Researcher: The target is a tail fiber assembly protein from Enterobacteriaceae.

Target sequence: MTIYYSPSTNGFYDDNLKNDYDINGAWPDDAMEISDRWYHYLLNKQSEGKKINPNEYGQPVVMEPEPLTDADMIRLAENQKQSLLQLVRDKTQLWSTQLSLNIISESDKKRLTEWMIYAQKVESIDTSILPVTFPEQPE

Starting minibinder: MAEKFLALVEGKSPKEAERILRKKFPDLEVRGSDEDPAFYMYRYNGKRYLFWFEDGKLKDVEELR

Predicted structure:
Amino acid sequence: MTIYYSPSTNGFYDDNLKNDYDINGAWPDDAMEISDRWYHYLLNKQSEGKKINPNEYGQPVVMEPEPLTDADMIRLAENQKQSLLQLVRDKTQLWSTQLSLNIISESDKKRLTEWMIYAQKVESIDTSILPVTFPEQPE
Amino acid sequence: MAEKFLALVEGKSPKEAERILRKKFPDLEVRGSDEDPAFYMYRYNGKRYLFWFEDGKLKDVEELR
């Protein structure tokens, strides 16, 4: 197995698959061969959270990832908030219908109440004020 | 050739290794950058050589295909 790197795509390519790439016109013109040691070094660093980018010579090198901005963290927190509210809807959908039909068990009614209180806490969180902390989910 | 490079500069810092190699091999071409200090690349007689560093000291030279 011989690995190639393309600075224009920032991608690694296995020459055992070259025929498949050539059929689709997807083998990059700027692919350069790298050694197995070099490739595994880069993969190991990537698994640690580092970024791999081309340097000025087109070589794949390890770089530190950019830190999250406040705007990034606010966006992620809002996404998490919406995910949690959707989880509540999914979890409680049958119980809500059973309540409306007056067939819900007392134990499920209690669980529904706990999940609705949780949803109220989540909905009240202001994700624009960092740090954002979400309450513990009911069991 | 990788063994000859290693014998000359094993244990040297990147700057000292480059100084020694450029003096002894004036045709050596620098093809590396400082973003990733774990290795530097040089070209010599049409071949590429990766110089691998640990703790700022040269540990190995790898000839690339």
């Amino acid at each position: 197995m011989t690995i190639y790197y393309s600075p224009s795509t920032n991608g690694f390519y296995d020459d055992n698959l070259k025929n498949d790439y050539d059929i689709n016109g997807a083998w990059p013109d700027d692919a350069m061969e790298i050694s197995d040691r070099w490739y595994h070094y880069l993969l190991n660093k990537q698994s640690e959270g580092k970024k791999i980018n081309p340097n000025e010579y087109g070589q794949p090198v390890v770089m530190e990832p950019e830190p999250l901005t406040d705007a990034d963290m606010i966006r992620l927190a809002e996404n998490q908030k919406q995910s949690l509210l959707q989880l509540v809807r999914d979890k409680t959908q049958l119980w809500s219908t059973q309540l409306s039909l007056n067939i819900i068990s007392e134990s499920d009614k209690k669980r529904l109440t706990e999940w609705m209180i949780y949803a109220q806490k989540v909905e009240s969180i202001d994700t624009s004020i960092l740090p954002v902390t979400f309450p513990e989910q009911p069991e | 050739m990788a063994e000859k490079f290693l014998a000359l500069v094993e244990g040297k810092s990147p700057k000292e290794a480059e100084r020694i190699l450029r003096k002894k091999f004036p045709d050596l071409e620098v093809r590396g950058s400082d973003e990733d200090p774990a290795f530097y690349m040089y070209r010599y007689n049409g071949k590429r050589y990766l110089f691998w560093f640990e703790d700022g000291k040269l540990k190995d030279v790898e000839e690339l295909r």

Modeller: Every structure and change in binding discussed here is a computed prediction, with no laboratory measurement behind it.

Researcher: What does Arg31→Lys + Gly32→Ala + Glu62→Phe do to the binder?

Modeller: Predicted affinity falls sharply, and no reliable binding mode emerges. In the parent sequence, our running best, loop residue Arg31 lies against target Tyr57, while strand residue Glu62 hydrogen-bonds to target Ser35. Phenylalanine cannot make that bond, which may contribute.

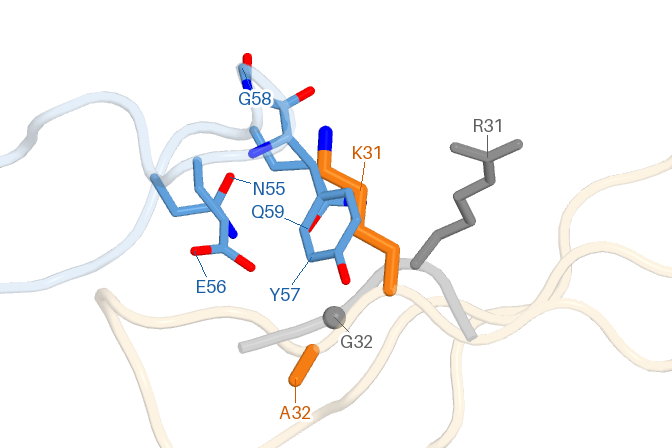
Arg31→Lys + Gly32→Ala overlaid on the parent pose near target Tyr57 and Gln59, with old side chains gray, new ones orange and target residues blue. The close-ups each come from a single predicted structure, whose polar contacts are dashed; the text goes by what most predictions agree on, which may be fewer bonds.

Researcher: And Arg31→Phe + Glu35→Trp + Met41→Ala + Arg65→Asn?

Modeller: This step ranks worse. Binder Trp35 spreads over target Val62, Met63 and Glu64, but Ala41 gives up methionine's packing against target Trp38, and Asn65 trades a salt bridge with target Glu33 for a hydrogen bond. Binder Ser33 and Asp36 also lose their bonds to target Asn55 and Tyr41, though binder Asp34 picks up the latter.

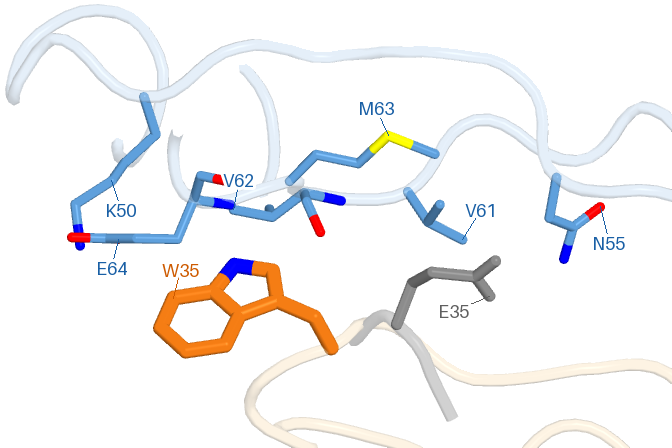
Glu35→Trp beside target Val62, Met63 and Glu64.

Researcher: How about Arg31→Tyr + Ser33→Asp + Glu62→Pro?

Modeller: It is expected to reduce affinity greatly, and the binder's placement becomes uncertain. Proline removes the side chain that bonds to target Ser35 and may distort its strand, since it lacks a backbone amide hydrogen.

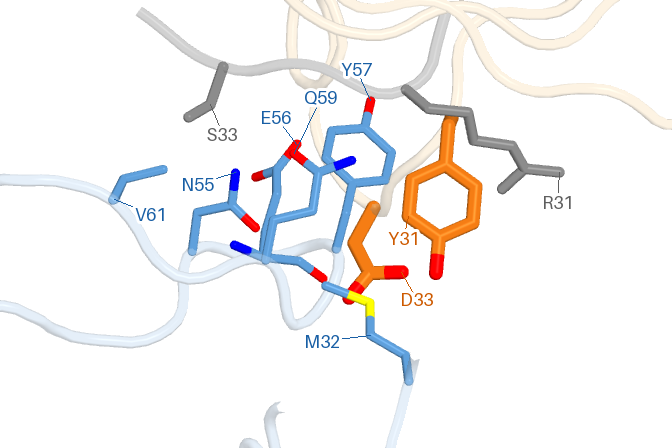
Arg31→Tyr + Ser33→Asp overlaid on the parent pose near target Asn55 and Tyr57.

Researcher: What happens with Asp36→Lys + Arg48→Leu + Glu62→Asp?

Modeller: Predicted affinity decreases steeply, leaving no dependable complex. The parent's Asp36 hydrogen-bonds to target Tyr41 and the backbone of target Val62, and its Arg48 to the backbone of target Glu33. Lysine cannot replace aspartate as an acceptor, nor leucine arginine as a donor, so either swap could matter.

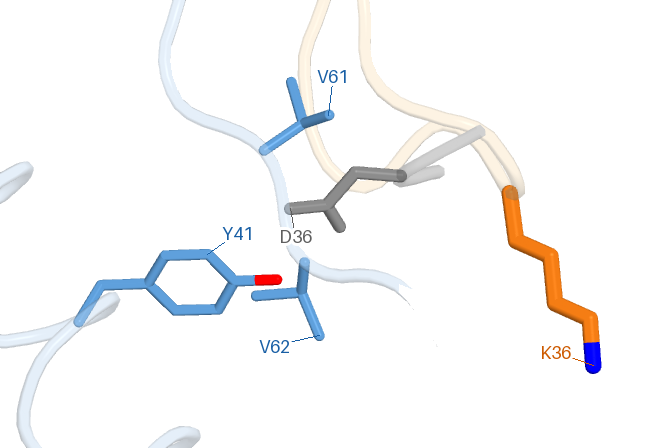
Asp36→Lys overlaid on the parent pose near target Tyr41, Val61 and Val62.

Researcher: And Arg31→Ser + Ser33→Phe + Leu50→Asn?

Modeller: That ranks far worse, with no trustworthy docking. Binder Leu50 normally rests against target Trp38, and polar asparagine is probably a poor partner for that ring. Phenylalanine also lacks the hydroxyl that binder Ser33 offers target Asn55.

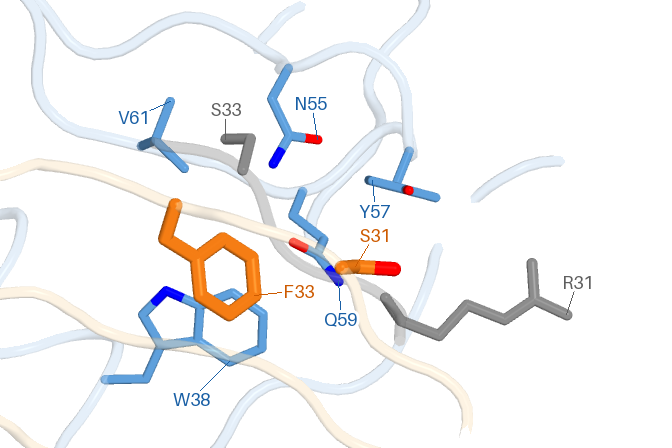
Ser33→Phe + Arg31→Ser overlaid on the parent pose near target Asn55 and Tyr57.

Researcher: What about Gly32→Asp + Glu35→Gln + Leu64→Val?

Modeller: Predicted affinity decreases. Binder Gln35 still meets target Met63, but the shorter Val64 no longer reaches target Trp38, and binder Ser33 loses its bond to target Asn55. Either loss could explain the decline.

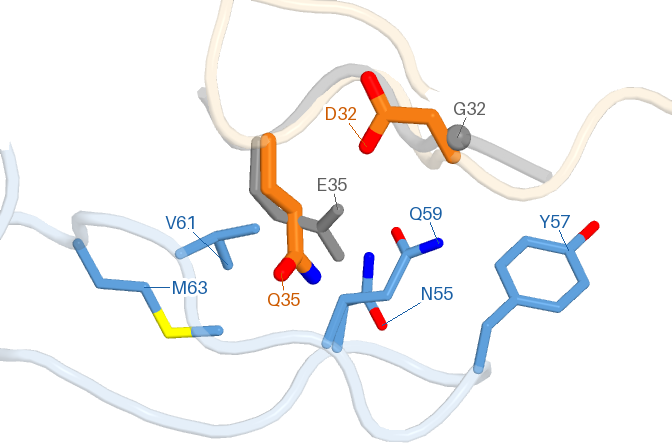
Glu35→Gln + Gly32→Asp near target Asn55, Tyr57 and Met63.

Researcher: How does Asp36→Thr + Phe39→His + Leu50→Arg + Glu62→Gln fare?

Modeller: It is predicted to be strongly deleterious, and the binding geometry is unresolved. Binder Phe39 and Leu50 both cover target Trp38 in the parent sequence. Adding polarity and charge there, while altering binder Asp36, plausibly disrupts the center of the interface.

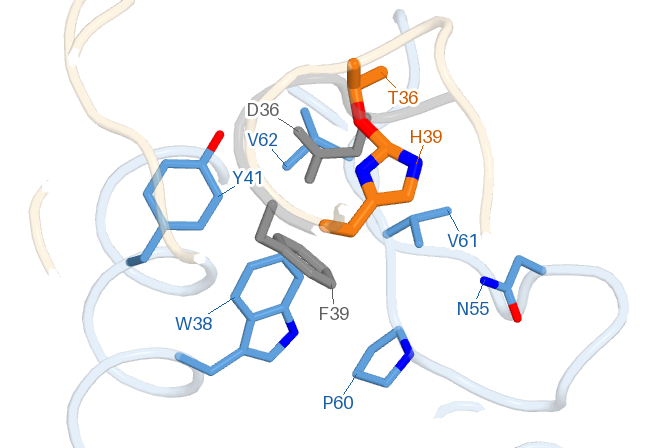
Phe39→His + Asp36→Thr near target Trp38, Tyr41 and Val62.

Researcher: And Gly32→Asn + Glu35→Lys + Phe39→Ile?

Modeller: Predicted affinity rises, and this becomes the parent sequence. Binder Ile39 preserves hydrophobic contact with target Trp38 and Tyr41, so a ring seems unnecessary there. Binder Lys35 lies along target Val61 as well as Met63, while binder Asn32 only grazes target Tyr57. The extra packing may help, but no swap is isolated.

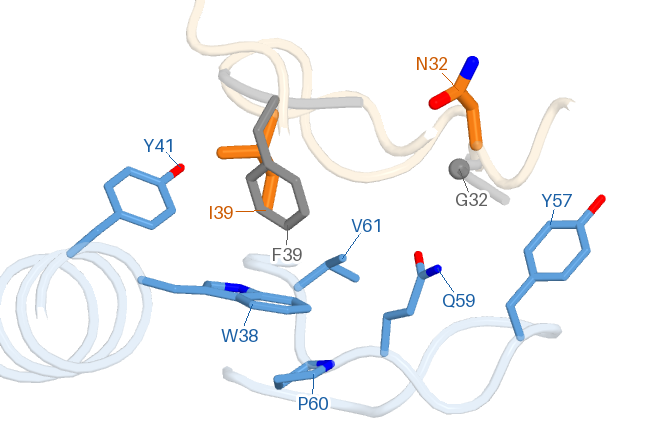
Phe39→Ile + Gly32→Asn near target Trp38, Tyr41 and Tyr57.

Researcher: What does Asn32→Met + Lys35→Val + Ile39→Met + Leu50→Trp give?

Modeller: A large fall in predicted affinity, without a credible bound arrangement. Tryptophan may be too bulky for leucine's place beside target Trp38, and valine lacks lysine's reach toward target Val61 and Met63.

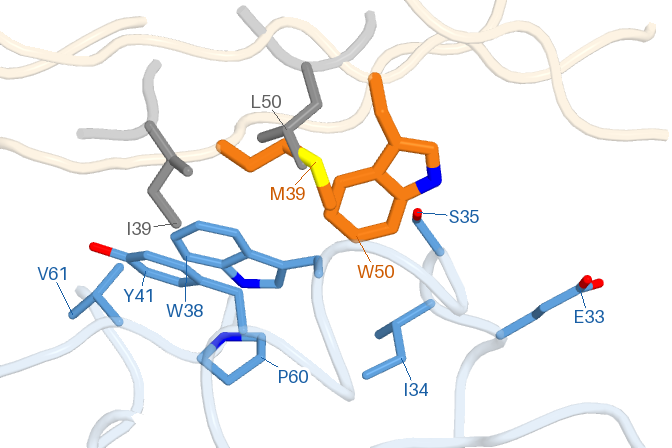
Ile39→Met + Leu50→Trp around target Trp38 and Tyr41.

Researcher: And Arg48→Lys + Leu50→Tyr + Asp60→Asn?

Modeller: This step ranks much worse, and the binder cannot be placed reliably. Asparagine removes the charge behind binder Asp60's salt bridge with target Arg37. Lysine may miss the backbone of target Glu33, and tyrosine may crowd target Trp38.

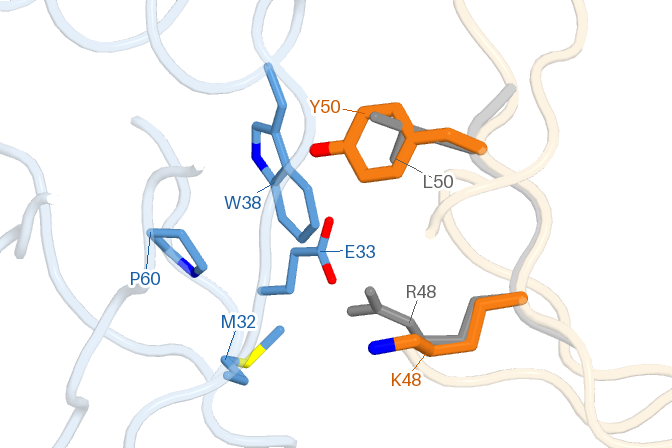
Leu50→Tyr + Arg48→Lys overlaid on the parent pose near target Glu33 and Trp38.

Researcher: How about Ser33→Leu + Asp36→Glu + Ala38→His?

Modeller: These swaps are expected to reduce affinity. Binder His38 still meets target Tyr41, but binder Glu36 holds none of aspartate's contacts despite having the same charge, suggesting that length matters. Binder Arg31 also loses its backbone bond to target Gln59, and binder Ile39 leaves target Trp38.

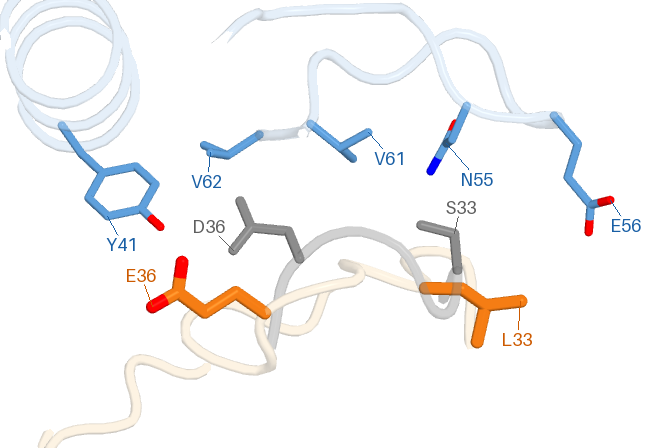
Asp36→Glu + Ser33→Leu near target Tyr41, Asn55 and Val62.

Researcher: What about Leu28→Ile + Asn32→Gly + Leu58→Val?

Modeller: It ranks better and is carried forward as the parent sequence. Binder positions 28 and 58 make no lasting target contact, the restored Gly32 only brushes target Tyr57 and Gln59, and binder Ile39 loses its packing against target Tyr41. The contacts do not explain the gain.

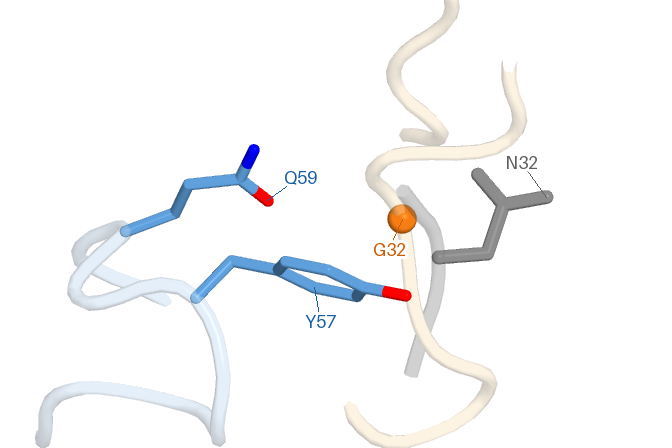
Asn32→Gly beside target Tyr57 and Gln59.

Researcher: And Asp36→Ala + Leu50→Gln + Arg65→Leu?

Modeller: Predicted affinity falls a long way, with no convincing complex. Alanine cannot reproduce aspartate's hydrogen bonds, glutamine brings polarity to target Trp38, and leucine cannot form a salt bridge with target Glu33. Any of these could contribute.

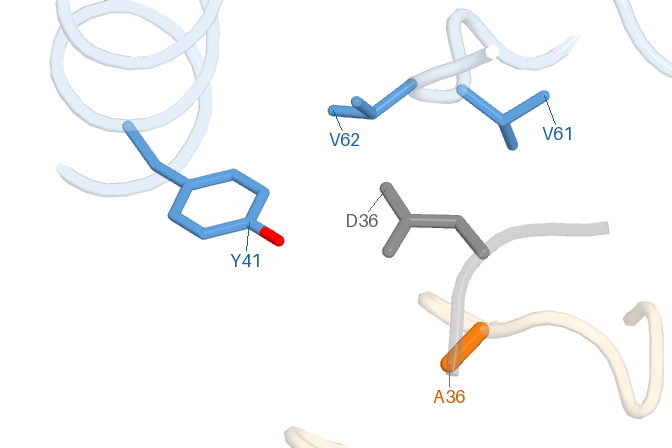
Asp36→Ala near target Tyr41, Val61 and Val62.

Researcher: What happens with Ala2→Lys + Pro14→Arg + Val30→Pro + Arg31→His?

Modeller: Predicted affinity increases, making this the parent sequence. Binder His31 keeps the packing against target Tyr57 and the backbone bond to target Gln59. Binder Lys35 gains a salt bridge with target Glu56, although binder Met41 slips off target Gln59. The helix swaps at 2 and 14 make no steady target contact. Proline, which just skims target Tyr57, might stiffen the loop, but its share cannot be separated.

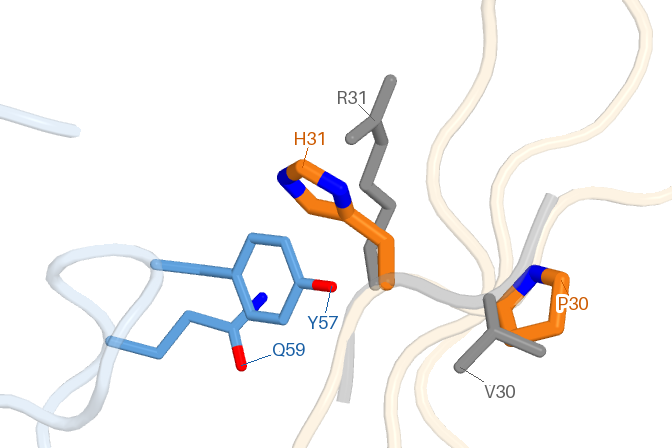
Arg31→His + Val30→Pro beside target Tyr57 and Gln59.

Researcher: And Met41→Thr + Arg48→Lys + Asp60→Gly + Arg65→Pro?

Modeller: The step is predicted to be highly deleterious, leaving the docking uncertain. It removes the charges that pair with target Arg37 and Glu33 and shortens a side chain touching target Trp38, probably loosening the hold of the binder's strands and tail.

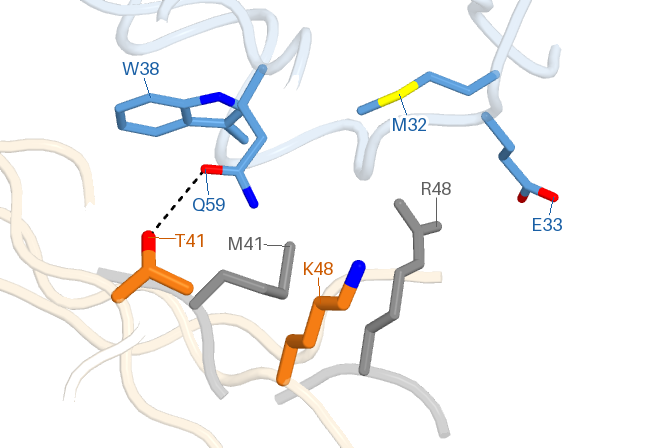
Met41→Thr + Arg48→Lys near target Glu33 and Trp38.

Researcher: How does His31→Tyr + Ser33→Ala + Lys35→Glu + Asp60→Gly fare?

Modeller: It ranks far worse, with no well-defined binding mode. The side chains pairing with target Asn55, Glu56 and Arg37 are all replaced. Binder Glu35 might repel target Glu56, but the starting design docks with that glutamate, so it is unlikely to be the whole explanation.

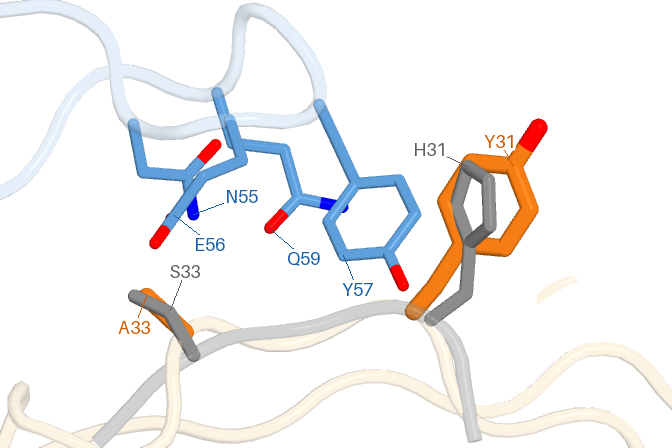
His31→Tyr + Ser33→Ala overlaid on the parent pose near target Asn55 and Tyr57.

Researcher: What about Glu18→Lys + His31→Lys + Ile39→Arg?

Modeller: Predicted affinity decreases sharply. Binder Arg39 lies against target Trp38 and Tyr41 and bonds to the backbone of target Pro60, yet binder Lys31 loses the packing against target Tyr57. The binder loop also drops its hydrogen bonds to target Asn55 and Tyr41 and its salt bridge with target Glu56. Those losses seem to outweigh the local gain.

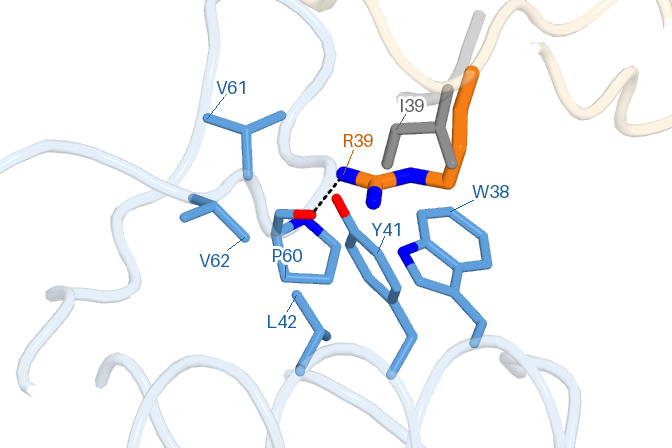
Ile39→Arg near target Trp38, Tyr41 and Pro60.

Researcher: Which design is best overall?

Modeller: The one carrying Ala2→Lys + Pro14→Arg + Leu28→Ile + Val30→Pro + Arg31→His + Glu35→Lys + Phe39→Ile + Leu58→Val. It ranks far better than the start, and its interface is predicted with confidence.

Final sequence: MKEKFLALVEGKSRKEAERILRKKFPDIEPHGSDKDPAIYMYRYNGKRYLFWFEDGKVKDVEELR

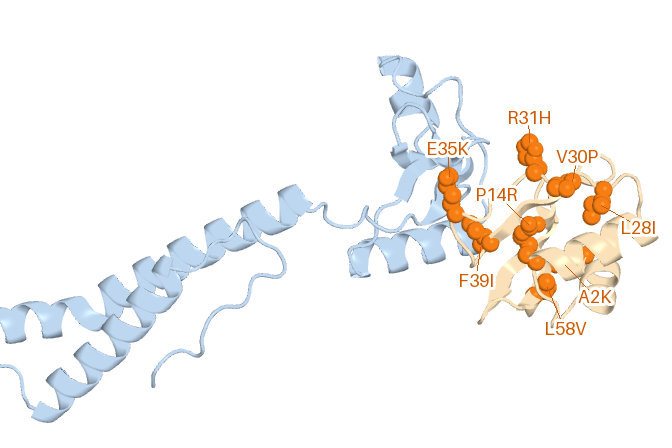
The final complex, with the target pale blue, the binder pale orange and side chains that differ from the start as orange spheres.

Researcher: What does this target want from a binder?

Modeller: The predictions favor hydrophobic cover for target Trp38 from binder Ile39, Met41, Leu50, Trp52 and Leu64. In the binder loop, they favor a short acceptor, Asp36, for target Tyr41 and Val62; a flat group such as His31 against target Tyr57; small, polar Ser33 for target Asn55; and positive Lys35 near target Glu56. Around these, binder Asp60 and Glu62 meet target Arg37 and Ser35, while binder Arg48 and Arg65 hold target Glu33.

They disfavor designs that replace binder Asp36, put polar or bulky aromatic residues at 50, shorten 41 or 64, or trade established polar contacts for new packing. Since every step combines swaps, each preference remains an inference.